# Fitting an antibody Fv to a bacterial UPF0033 domain

The surface covered by the binder was largely helical and bordered by loops, with hydrophobic patches lying beside acidic and basic side chains. It belonged to a bacterial UPF0033 domain-containing protein, and the binder was an antibody Fv. All structures and binding outcomes described here were computed, not measured in a laboratory.

Target sequence: MNTVLDKDVLEESERKFRAQEVDKELNLKGKVCPYTFIESMLALEDMEIGDVLRVIVDYPPAVCDVPKSLKNEGYEILDVRPVNETDWAILVKNTEFK

Starting Fv: VH: EVKLHQSGAELVNPGASVKISCKAPGYTSIVNLFEWVKQRPGHGLEWIGEIAESLNYINYNEKFKDKATFTADTSSNTAYMQLSSLTSDDSAVYYCAKDSFDYWGQGTTVTVSS VL: DIELTQSPSSMYASLGERVTITCKASQDIEGSINWFQQKPGKSPKTLIYHAKFLQDGVPSRFSGSGSGQDYSLIISSLEFEDMGIYYCLQQGKYSSTFGGGTKLELK

Predicted starting complex, target first:
């Protein structure tokens, strides 16, 4: 059974999302695993170390899978949050490759 | 490596309920996903579902939607699974896992008496 | 729900042998599959995620391959500590499904 977000929780999350400072945004709505993870890695490889990538997904399993997979590859996950009722933002810092 | 600490074995009567805890001492993650898995003696693994309370996200396997209820206490980094209306088919080892199966608990044996 | 058919259900193999365990999905799962090892009396352990990516700390003799509906876990040279039961898991939007398991025993 999936839970629908509280209006107040969503409004707070949207506010925090708008306040995020990012170097690149990657829109992966419509993509599924593992492509959400793979495309995120490709974007990070094309960025400078220390840059911040924001990834937008609308595929629920990606919300947990992408952060876990990027962390396993040595990237730092800064934030994961709902953006609206259907979309999530994943904020990742491009760290030195292991 | 982090190990999840699960509550101890349970011996319970048919029709009762049981609540299993799963604590991840010293570790939180931004997603903080907990997963639950069932393994009956001599049988394989069954995915029960998962919860990421910080994201207000719970997902149950349809087979278990009327059997299992997930909760979590973010302040103690502890997840819970309650199993209700127990029958002999519910006798199993129950595992918790964390962050897409990066870490596993030691398992909690539930035995439903006849 | 997606069904996973794992083959074989059990097998014997010799030290140093190449071992292949397969997992077939009832529909295209686009690489959304993990592999696990469970030794007797122990919790499962993740080996492979996203069909082919090796979990940190897992020996390089383990690998995964496949696409579409057909996936494999490969042990390039079997070692004594590799005995146990292997499971595949398909990660789905509404539910995740384990395969039936493959018991790997020393010949």
């Amino acid at each position: 059974m999936n839970t629908v977000l509280d209006k107040d929780v969503l409004e707070e999350s949207e506010r925090k999302f708008r306040a995020q400072e990012v170097d690149k945004e990657l829109n992966l709505k419509g993509k599924v695993c593992p492509y959400t993870f793979i495309e995120s890695m490709l974007a990070l490889e094309d960025m400078e170390i220390g840059d911040v990538l924001r990834v937008i997904v609308d595929y629920p399993p990606a919300v947990c899978d992408v952060p876990k997979s990027l962390k396993n590859e040595g990237y730092e996950i800064l934030d994961v949050r709902p953006v609206n009722e259907t979309d999530w933002a994943i904020l990742v810092k491009n760290t030195e490759f292991k | 490596e982090v190990k999840l600490h699960q509550s101890g074995a349970e011996l319970v009567n048919p029709g009762a309920s049981v609540k299993i805890s799963c604590k991840a001492p010293g570790y939180t993650s931004i997603v903080n996903l907990f997963e639950w898995v069932k393994q009956r003696p001599g049988h394989g693994l069954e995915w029960i579902g998962e919860i990421a309370e910080s994201l207000n996200y719970i997902n149950y396997n349809e087979k278990f939607k009327d059997k299992a209820t997930f909760t979590a206490d973010t302040s103690s980094n502890t997840a819970y699974m309650q199993l209700s209306s127990l029958t002999s088919d519910d006798s199993a080892v129950y595992y918790c896992a964390k962050d897409s199966f990066d870490y596993w608990g030691q398992g909690t044996t539930v035995t439903v008496s006849s | 729900d997606i069904e996973l058919t794992q083959s074989p259900s059990s097998m014997y193999a010799s030290l140093g042998e190449r071992v292949t365990i397969t997992c077939k999905a009832s529909q295209d799962i686009e690489g959304s599959i993990n592999w696990f090892q469970q030794k007797p009396g122990k919790s499962p352990k993740t080996l492979i995620y996203h069909a082919k990516f090796l979990q940190d700390g897992v020996p390089s003799r383990f690998s995964g391959s496949g696409s579409g509906q057909d996936y494999s876990l490969i042990i390039s040279s079997l070692e004594f500590e590799d005995m146990g039961i292997y499971y595949c898991l398909q990660q789905g939007k509404y539910s995740s499904t384990f395969g039936g398991g493959t018991k790997l025993e020393l010949k």

Binder residues carry the prefix H: for the heavy chain or L: for the light chain, and target residues have no prefix. Numbering is sequential along each chain and follows no antibody scheme. Each design was made from, and compared with, the best one so far, called the working design.

## Design 1: H:V31I and L:E30M

H:Val31 in CDR-H1, which rested against Cys64 and Pro67, became isoleucine, and L:Glu30 in CDR-L1, which lay on Tyr35, became methionine. If both swaps were made, binding was predicted to be poorer. The variant could not be placed reliably on the target, so no contacts showed which swap was responsible. Neither was kept.

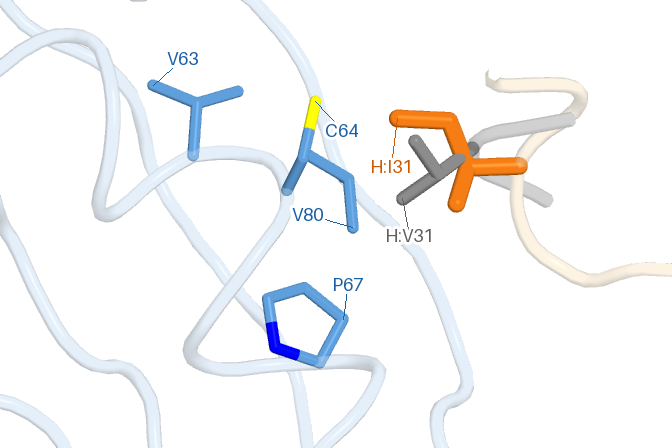
H:V31I on the earlier pose, with the old side chain gray, the new one orange, and target residues Val63, Cys64, Pro67 and Val80 blue. Dashes in these pictures mark polar contacts in a single prediction; the description keeps to bonds found in a majority of the models.

## Design 2: H:L55I and H:I58F

Both swaps fell in CDR-H2, where H:Leu55 contacted Val80 and H:Ile58 grazed Met1, Asn2 and Thr3. Upon these changes, the complex was expected to form less readily, and the pair was dropped. No dependable binding mode emerged, which left the cause open.

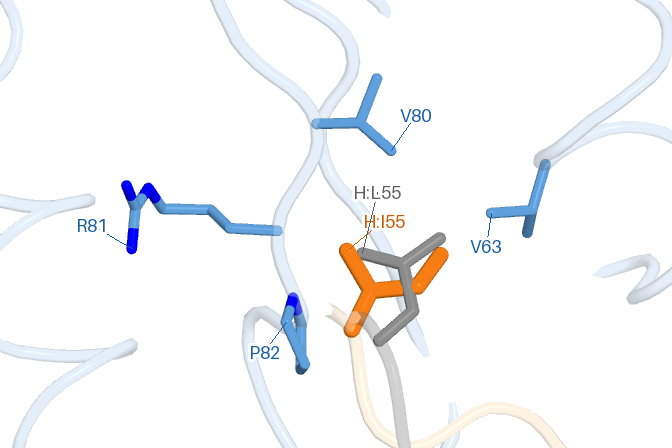
H:L55I with target residues Val63, Val80, Arg81 and Pro82.

## Design 3: L:E30R and L:H50L

Arginine replaced L:Glu30 beside Tyr35. Leucine replaced L:His50 in CDR-L2, which touched Phe37 and hydrogen-bonded to Asp65 and Ser69. For this variant, predicted affinity fell, and the working design stood. The new pose was uncertain. A leucine side chain cannot make histidine's hydrogen bonds, a plausible cost, although the accompanying charge reversal may also have mattered.

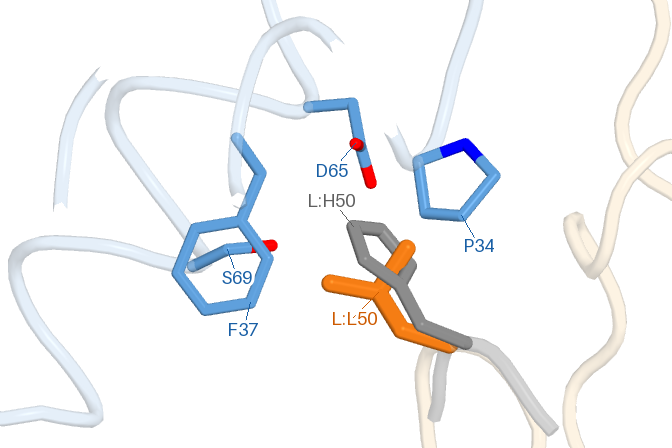
L:H50L on the earlier pose, with target residues Pro34, Phe37, Asp65 and Ser69.

## Design 4: L:F53Y

This swap added a hydroxyl to L:Phe53, a CDR-L2 ring that leaned on Phe37. Modelled binding suffered, and phenylalanine stayed. Burying a hydroxyl without a partner is costly, but with no trustworthy pose that explanation remained conjecture.

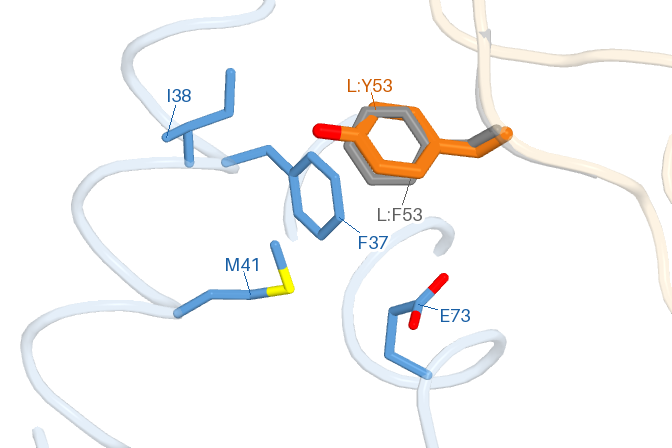
L:F53Y on the earlier pose, with target residues Phe37, Ile38, Met41 and Glu73.

## Design 5: H:V31K

Lysine took the place of H:Val31 against Cys64 and Pro67. The prediction was that this weakened binding, so valine was retained. The variant found no clear orientation on the target. A long, charged side chain may have been ill suited to this nonpolar patch.

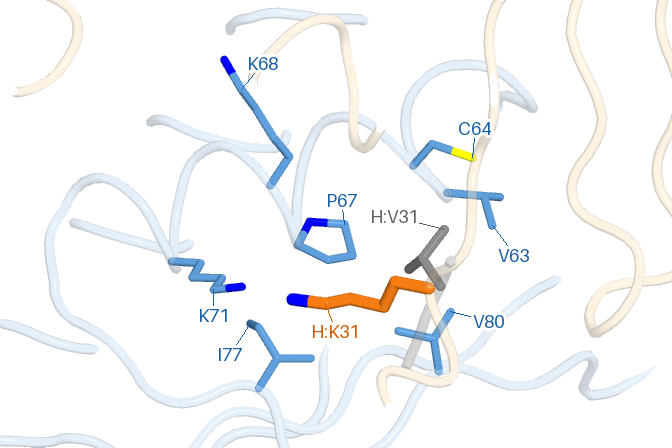
H:V31K on the earlier pose, with target residues including Cys64, Pro67, Lys68 and Lys71.

## Design 6: H:D102E

H:Asp102 in CDR-H3 formed a salt bridge with Lys68. If it was lengthened to glutamate, binding was expected to be comparable. H:Glu102 only brushed Lys68, while H:Leu55 gained contact with Val63. The preserved negative charge may still have attracted the lysine, but with no advantage the swap was not adopted.

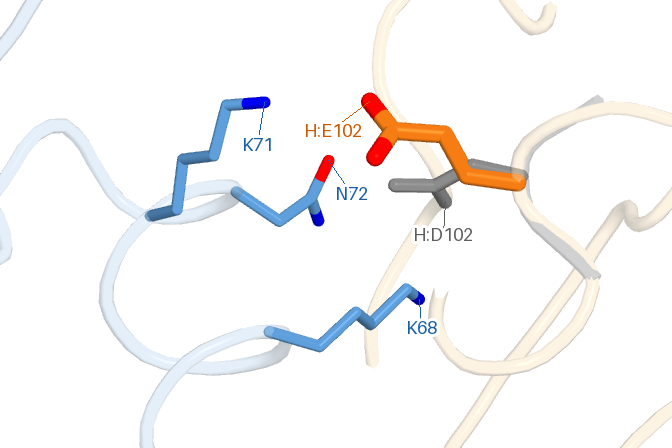
H:D102E with target residues Lys68, Lys71 and Asn72.

## Design 7: H:I30D

H:Ile30 in CDR-H1, which sat against Ile77, Asp79 and Val80, became aspartate. Upon this swap, the complex was predicted to form more readily, and the variant became the working design.

H:Asp30 made no lasting contact, and the Fv shifted. H:Val31 left Pro67 and met Trp88, H:Leu55 left Val80 and met Pro60, H:Leu33 reached Pro61, and L:Glu30 lost Tyr35. An acid would be unwelcome beside Asp79, so the swap may have favored another seating that suited the neighboring hydrophobic residues better.

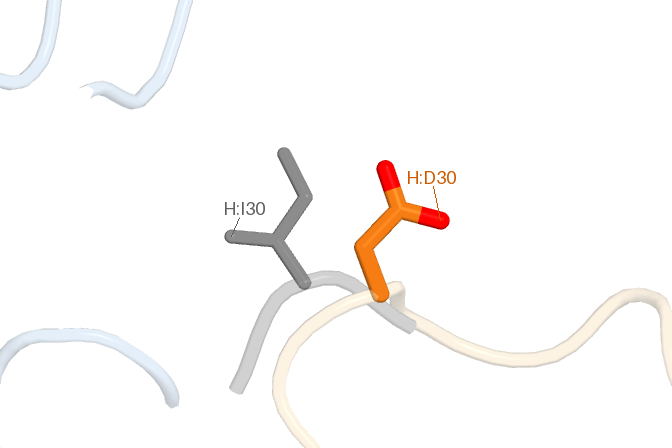
H:I30D with the old binder laid onto the new pose and no target residue near enough to draw.

## Design 8: H:S100A

In the new pose, H:Ser100 of CDR-H3 hydrogen-bonded to Asp65. For the alanine variant, computed affinity fell relative to the working design, and the swap was discarded. H:Ala100 only skimmed Cys64, Asp65 and Lys68. It had probably given up the hydrogen bond without being large enough to compensate by packing.

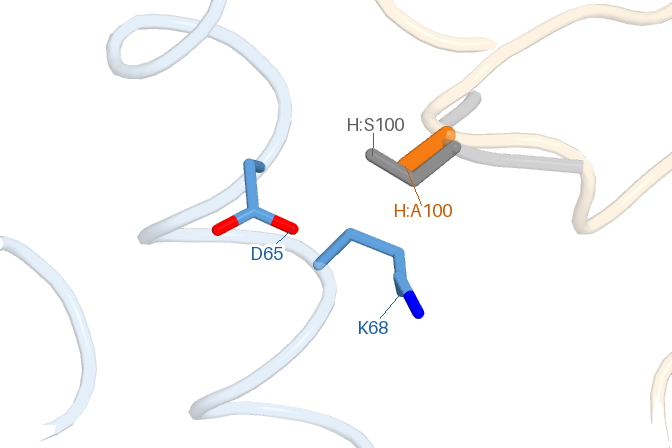
H:S100A with target residues Asp65 and Lys68.

## Design 9: H:D102Q

Neutral glutamine replaced H:Asp102, the salt-bridge partner of Lys68. Predicted binding suffered severely, no reliable pose remained, and aspartate was kept. Glutamate, of nearly the same shape as glutamine, had been tolerated in the starting design, which suggested that charge mattered more here than length.

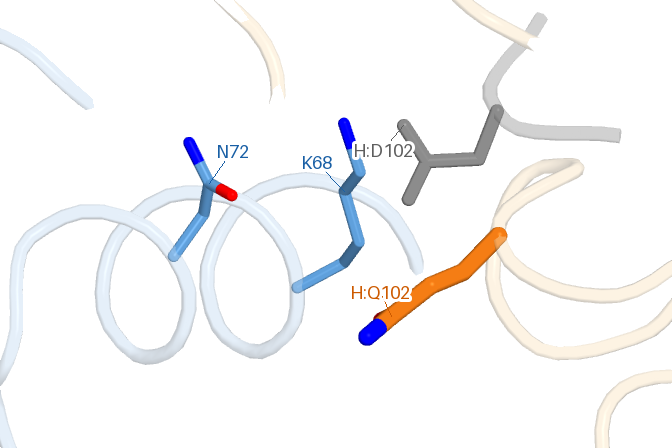
H:D102Q with target residues Lys68 and Asn72.

## Design 10: H:L55T and L:E30W

H:Leu55 now nestled among Met1, Pro60, Val63 and Trp88, whereas L:Glu30 scarcely reached Pro34. The expectation from modelling was that threonine and tryptophan at these sites greatly weakened binding, and both were rejected.

H:Thr55 held only Trp88, and L:Trp30 lay against Pro34 and Tyr35. The pose moved, bringing H:Val31 and H:Ala52 onto Pro60 but breaking the hydrogen bonds from L:Tyr49 to Glu73 and from L:His50 to Asp65. Either an underfilled hydrophobic patch or displacement by the bulky tryptophan could have been responsible.

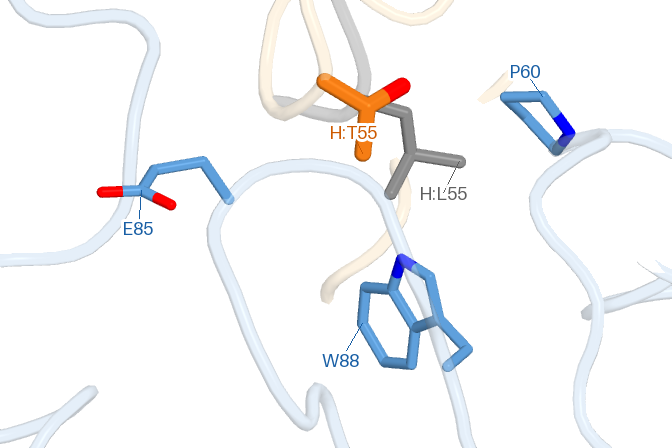
H:L55T with target residues Pro60, Glu85 and Trp88, the old binder laid onto the new pose.

## Design 11: L:Q55T

L:Gln55 in CDR-L2 made only glancing contact with Lys68 and Asn72. If it was shortened to threonine, binding was predicted to be poorer, so glutamine remained. L:Thr55 had no persistent contact. Reach may have mattered, though such faint contacts explained little.

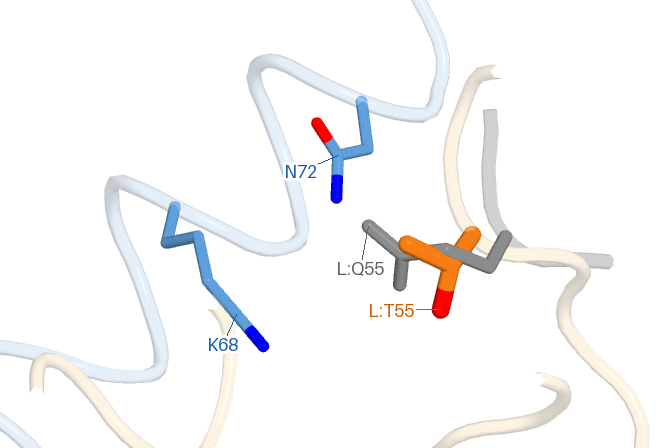
L:Q55T with target residues Lys68 and Asn72.

## Design 12: L:Y49W

The framework residue L:Tyr49 lay against Phe37, Ser69 and Asn72 and hydrogen-bonded to Glu73. Upon its swap to tryptophan, the modelled complex formed less readily, and tyrosine was retained.

L:Trp49 settled on Asp65 and Lys68 in an altered pose. The heavy chain gained contacts, including Val80 and Leu5, but H:Val31 lost Trp88, H:Leu33 lost Pro61 and H:Leu55 lost Pro60. The larger ring, lacking the hydroxyl, apparently could not take over tyrosine's site.

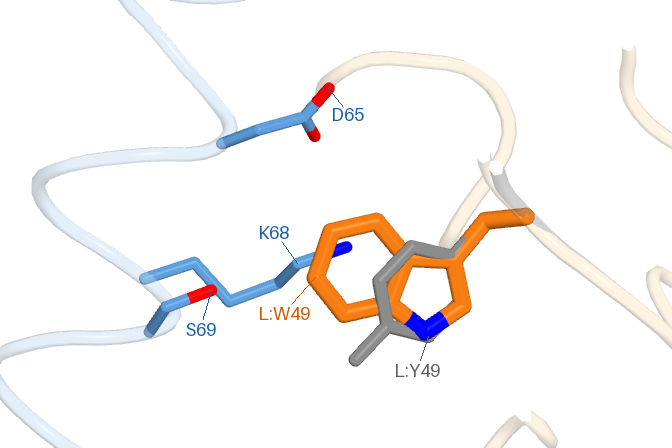
L:Y49W with target residues Asp65, Lys68 and Ser69, the old binder laid onto the new pose.

## Design 13: L:K93Y

L:Lys93 in CDR-L3 lightly touched Val32 and Tyr59. For the tyrosine variant, predicted affinity fell steeply, and the swap was set aside. The Fv could no longer be positioned with confidence, and lysine's slight contacts did not account for so large an effect.

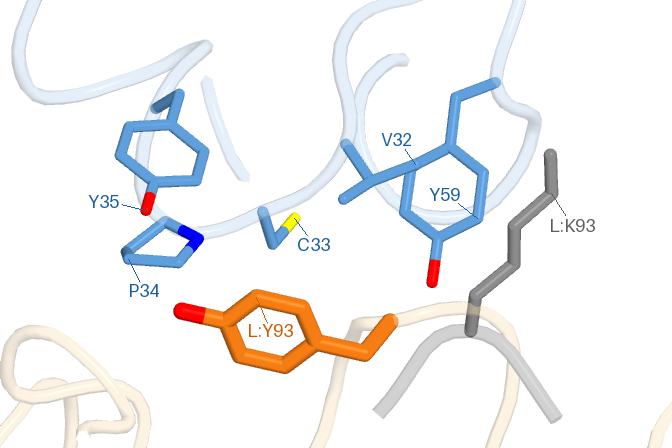
L:K93Y with target residues Val32, Cys33, Pro34, Tyr35 and Tyr59.

## Design 14: H:S54A and H:S100M

H:Ser54 in CDR-H2, just within reach of Val4, became alanine, and H:Ser100, hydrogen-bonded to Asp65, became methionine. With this pair, computed binding improved, and both swaps entered the working design.

H:Ala54 grazed Thr3, Val4 and Trp88. H:Met100 stretched along Asp65 and Lys68, and L:His50 also gained packing against Asp65. Unlike alanine at position 100, methionine may have covered enough surface to repay the lost hydrogen bond, but neither swap was tested alone.

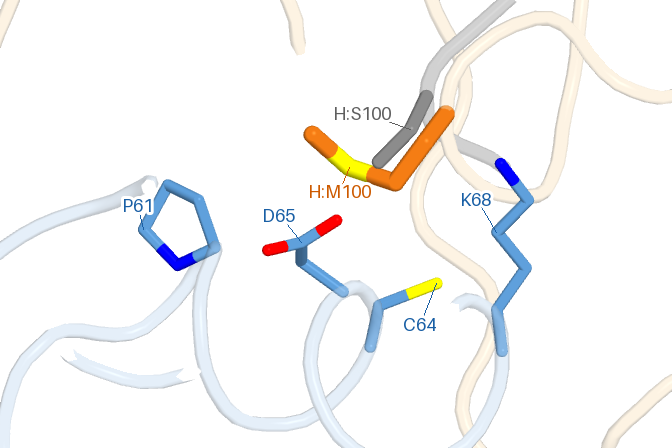
H:S100M with target residues Pro61, Cys64, Asp65 and Lys68.

## Design 15: H:S29D and L:L54S

H:Ser29 in CDR-H1 had no stable target contact, and L:Leu54 in CDR-L2 hardly met Glu73. The prediction was that aspartate and serine left binding about unchanged, so neither was carried forward.

H:Asp29 stayed unengaged, while the backbone of L:Ser54 hydrogen-bonded to Asn72. Gains such as L:Ser32 against Pro34 may have been offset as H:Met100 lost Lys68 and H:Asp99 lost Cys64.

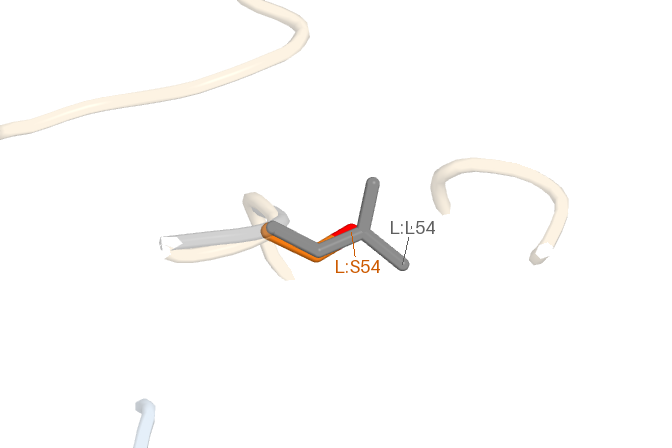
L:L54S, with no target residue near enough to draw.

## Design 16: H:N56G

H:Asn56 in CDR-H2 had originally touched Val4 and Leu5, but had no consistent contact in the working design. If it was swapped for glycine, binding was expected to be better, and this variant became the working design.

The backbones of both H:Gly56 and H:Leu55 now hydrogen-bonded to the backbone of Asn2, and H:Val31 gained Cys64 as H:Asp99 lost it. Glycine adopts conformations that are difficult for most residues, which probably let the loop lie alongside the target's N-terminus.

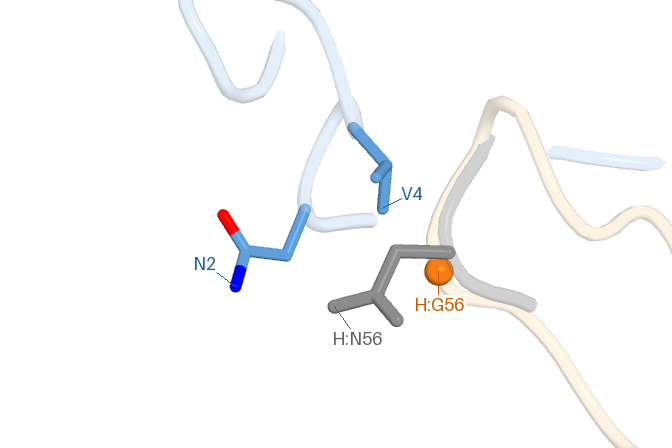
H:N56G with target residues Asn2 and Val4.

## Design 17: H:M100D and L:Q91Y

Aspartate replaced H:Met100 against Asp65 and Lys68, and tyrosine replaced L:Gln91, a CDR-L3 residue without a regular target partner. Upon these swaps, the complex was predicted to form far less readily, and both were dropped.

H:Asp100 made a salt bridge with Lys68 but sat close to the like charge of Asp65. L:Tyr91 contacted Cys33, and backbone bonds from H:Ala54 to Val4 and H:Leu55 to Asn2 disappeared. Repulsion plausibly outweighed the new bridge, although the tyrosine could have contributed.

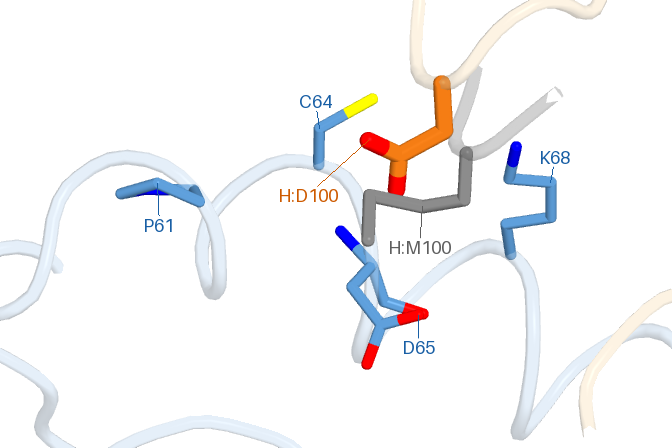
H:M100D with target residues Pro61, Cys64, Asp65 and Lys68.

## Design 18: H:D102N and L:F53G

H:Asp102, paired with Lys68, became asparagine, and L:Phe53, surrounded by Phe37, Ile38, Met41 and Glu73, became glycine. Modelled binding suffered greatly, and the working design was unchanged.

H:Asn102 still touched Lys68 but made no salt bridge. L:Gly53 kept only a trace of contact with Glu73, and losses spread to H:Val31, L:Tyr49 and L:Leu54. Both the missing charge and the missing ring probably hurt, in unknown shares.

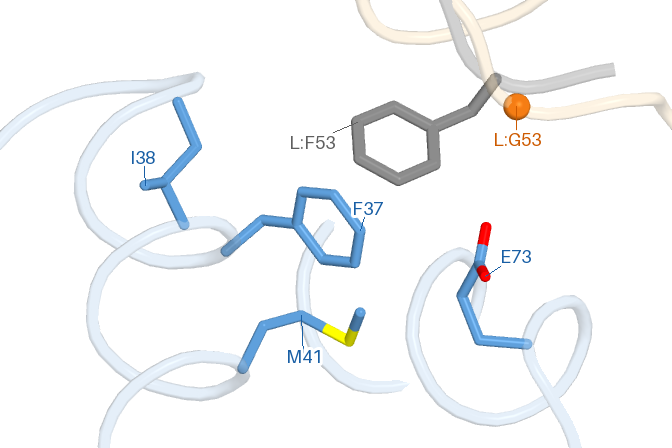
L:F53G with target residues Phe37, Ile38, Met41 and Glu73.

## What the target wanted from a binder

Design 16 was the best overall, carrying H:I30D, H:S54A, H:N56G and H:S100M. It was predicted to bind far better than the start, through a confidently modelled interface.

Final Fv: VH: EVKLHQSGAELVNPGASVKISCKAPGYTSDVNLFEWVKQRPGHGLEWIGEIAEALGYINYNEKFKDKATFTADTSSNTAYMQLSSLTSDDSAVYYCAKDMFDYWGQGTTVTVSS VL: DIELTQSPSSMYASLGERVTITCKASQDIEGSINWFQQKPGKSPKTLIYHAKFLQDGVPSRFSGSGSGQDYSLIISSLEFEDMGIYYCLQQGKYSSTFGGGTKLELK

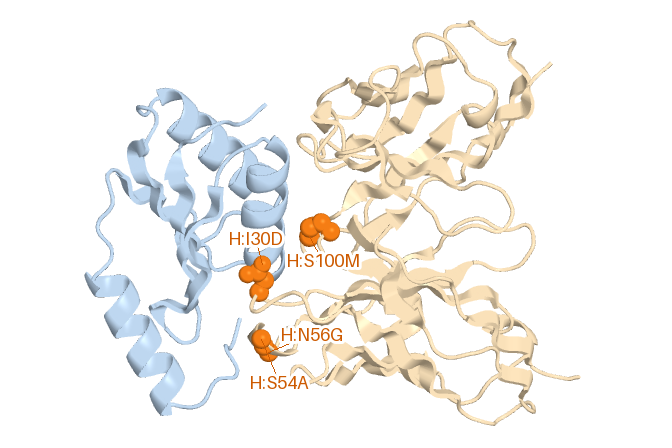
The whole final complex, with the target pale blue, the binder pale orange and side chains that differ from the start as orange spheres.

On the heavy chain, the predictions favored aliphatic side chains at H:Val31, H:Leu33 and H:Leu55, which joined H:Tyr57 over the patch formed by Pro60, Pro61, Val63, Cys64 and Trp88. Small residues flanked H:Leu55, with H:Ala54 and H:Gly56 bonding backbone to backbone with Val4 and Asn2. Aspartate was preferred to isoleucine at H:30, apparently through its effect on the pose. Lys68 called for an acid at H:102, while H:100, which also faced Asp65, accommodated a long, neutral methionine.

On the light chain, the favored design set the rings of L:Tyr49, L:His50 and L:Phe53 around Phe37, with the tyrosine hydrogen-bonding to Asn72 and Glu73 and the histidine to Asp65. The long side chains of L:Gln55 and L:Lys93 reached Lys68 and the Val32 and Tyr59 surface, respectively.

The predictions argued against neutralizing H:Asp102, placing lysine at H:31 or alanine at H:100, enlarging the rings at L:49 or L:53, shortening L:Gln55, and putting tyrosine at L:93. Less directly, because the swaps came in pairs, they also disfavored an acid at H:100 and the replacement of H:Leu55 or L:His50.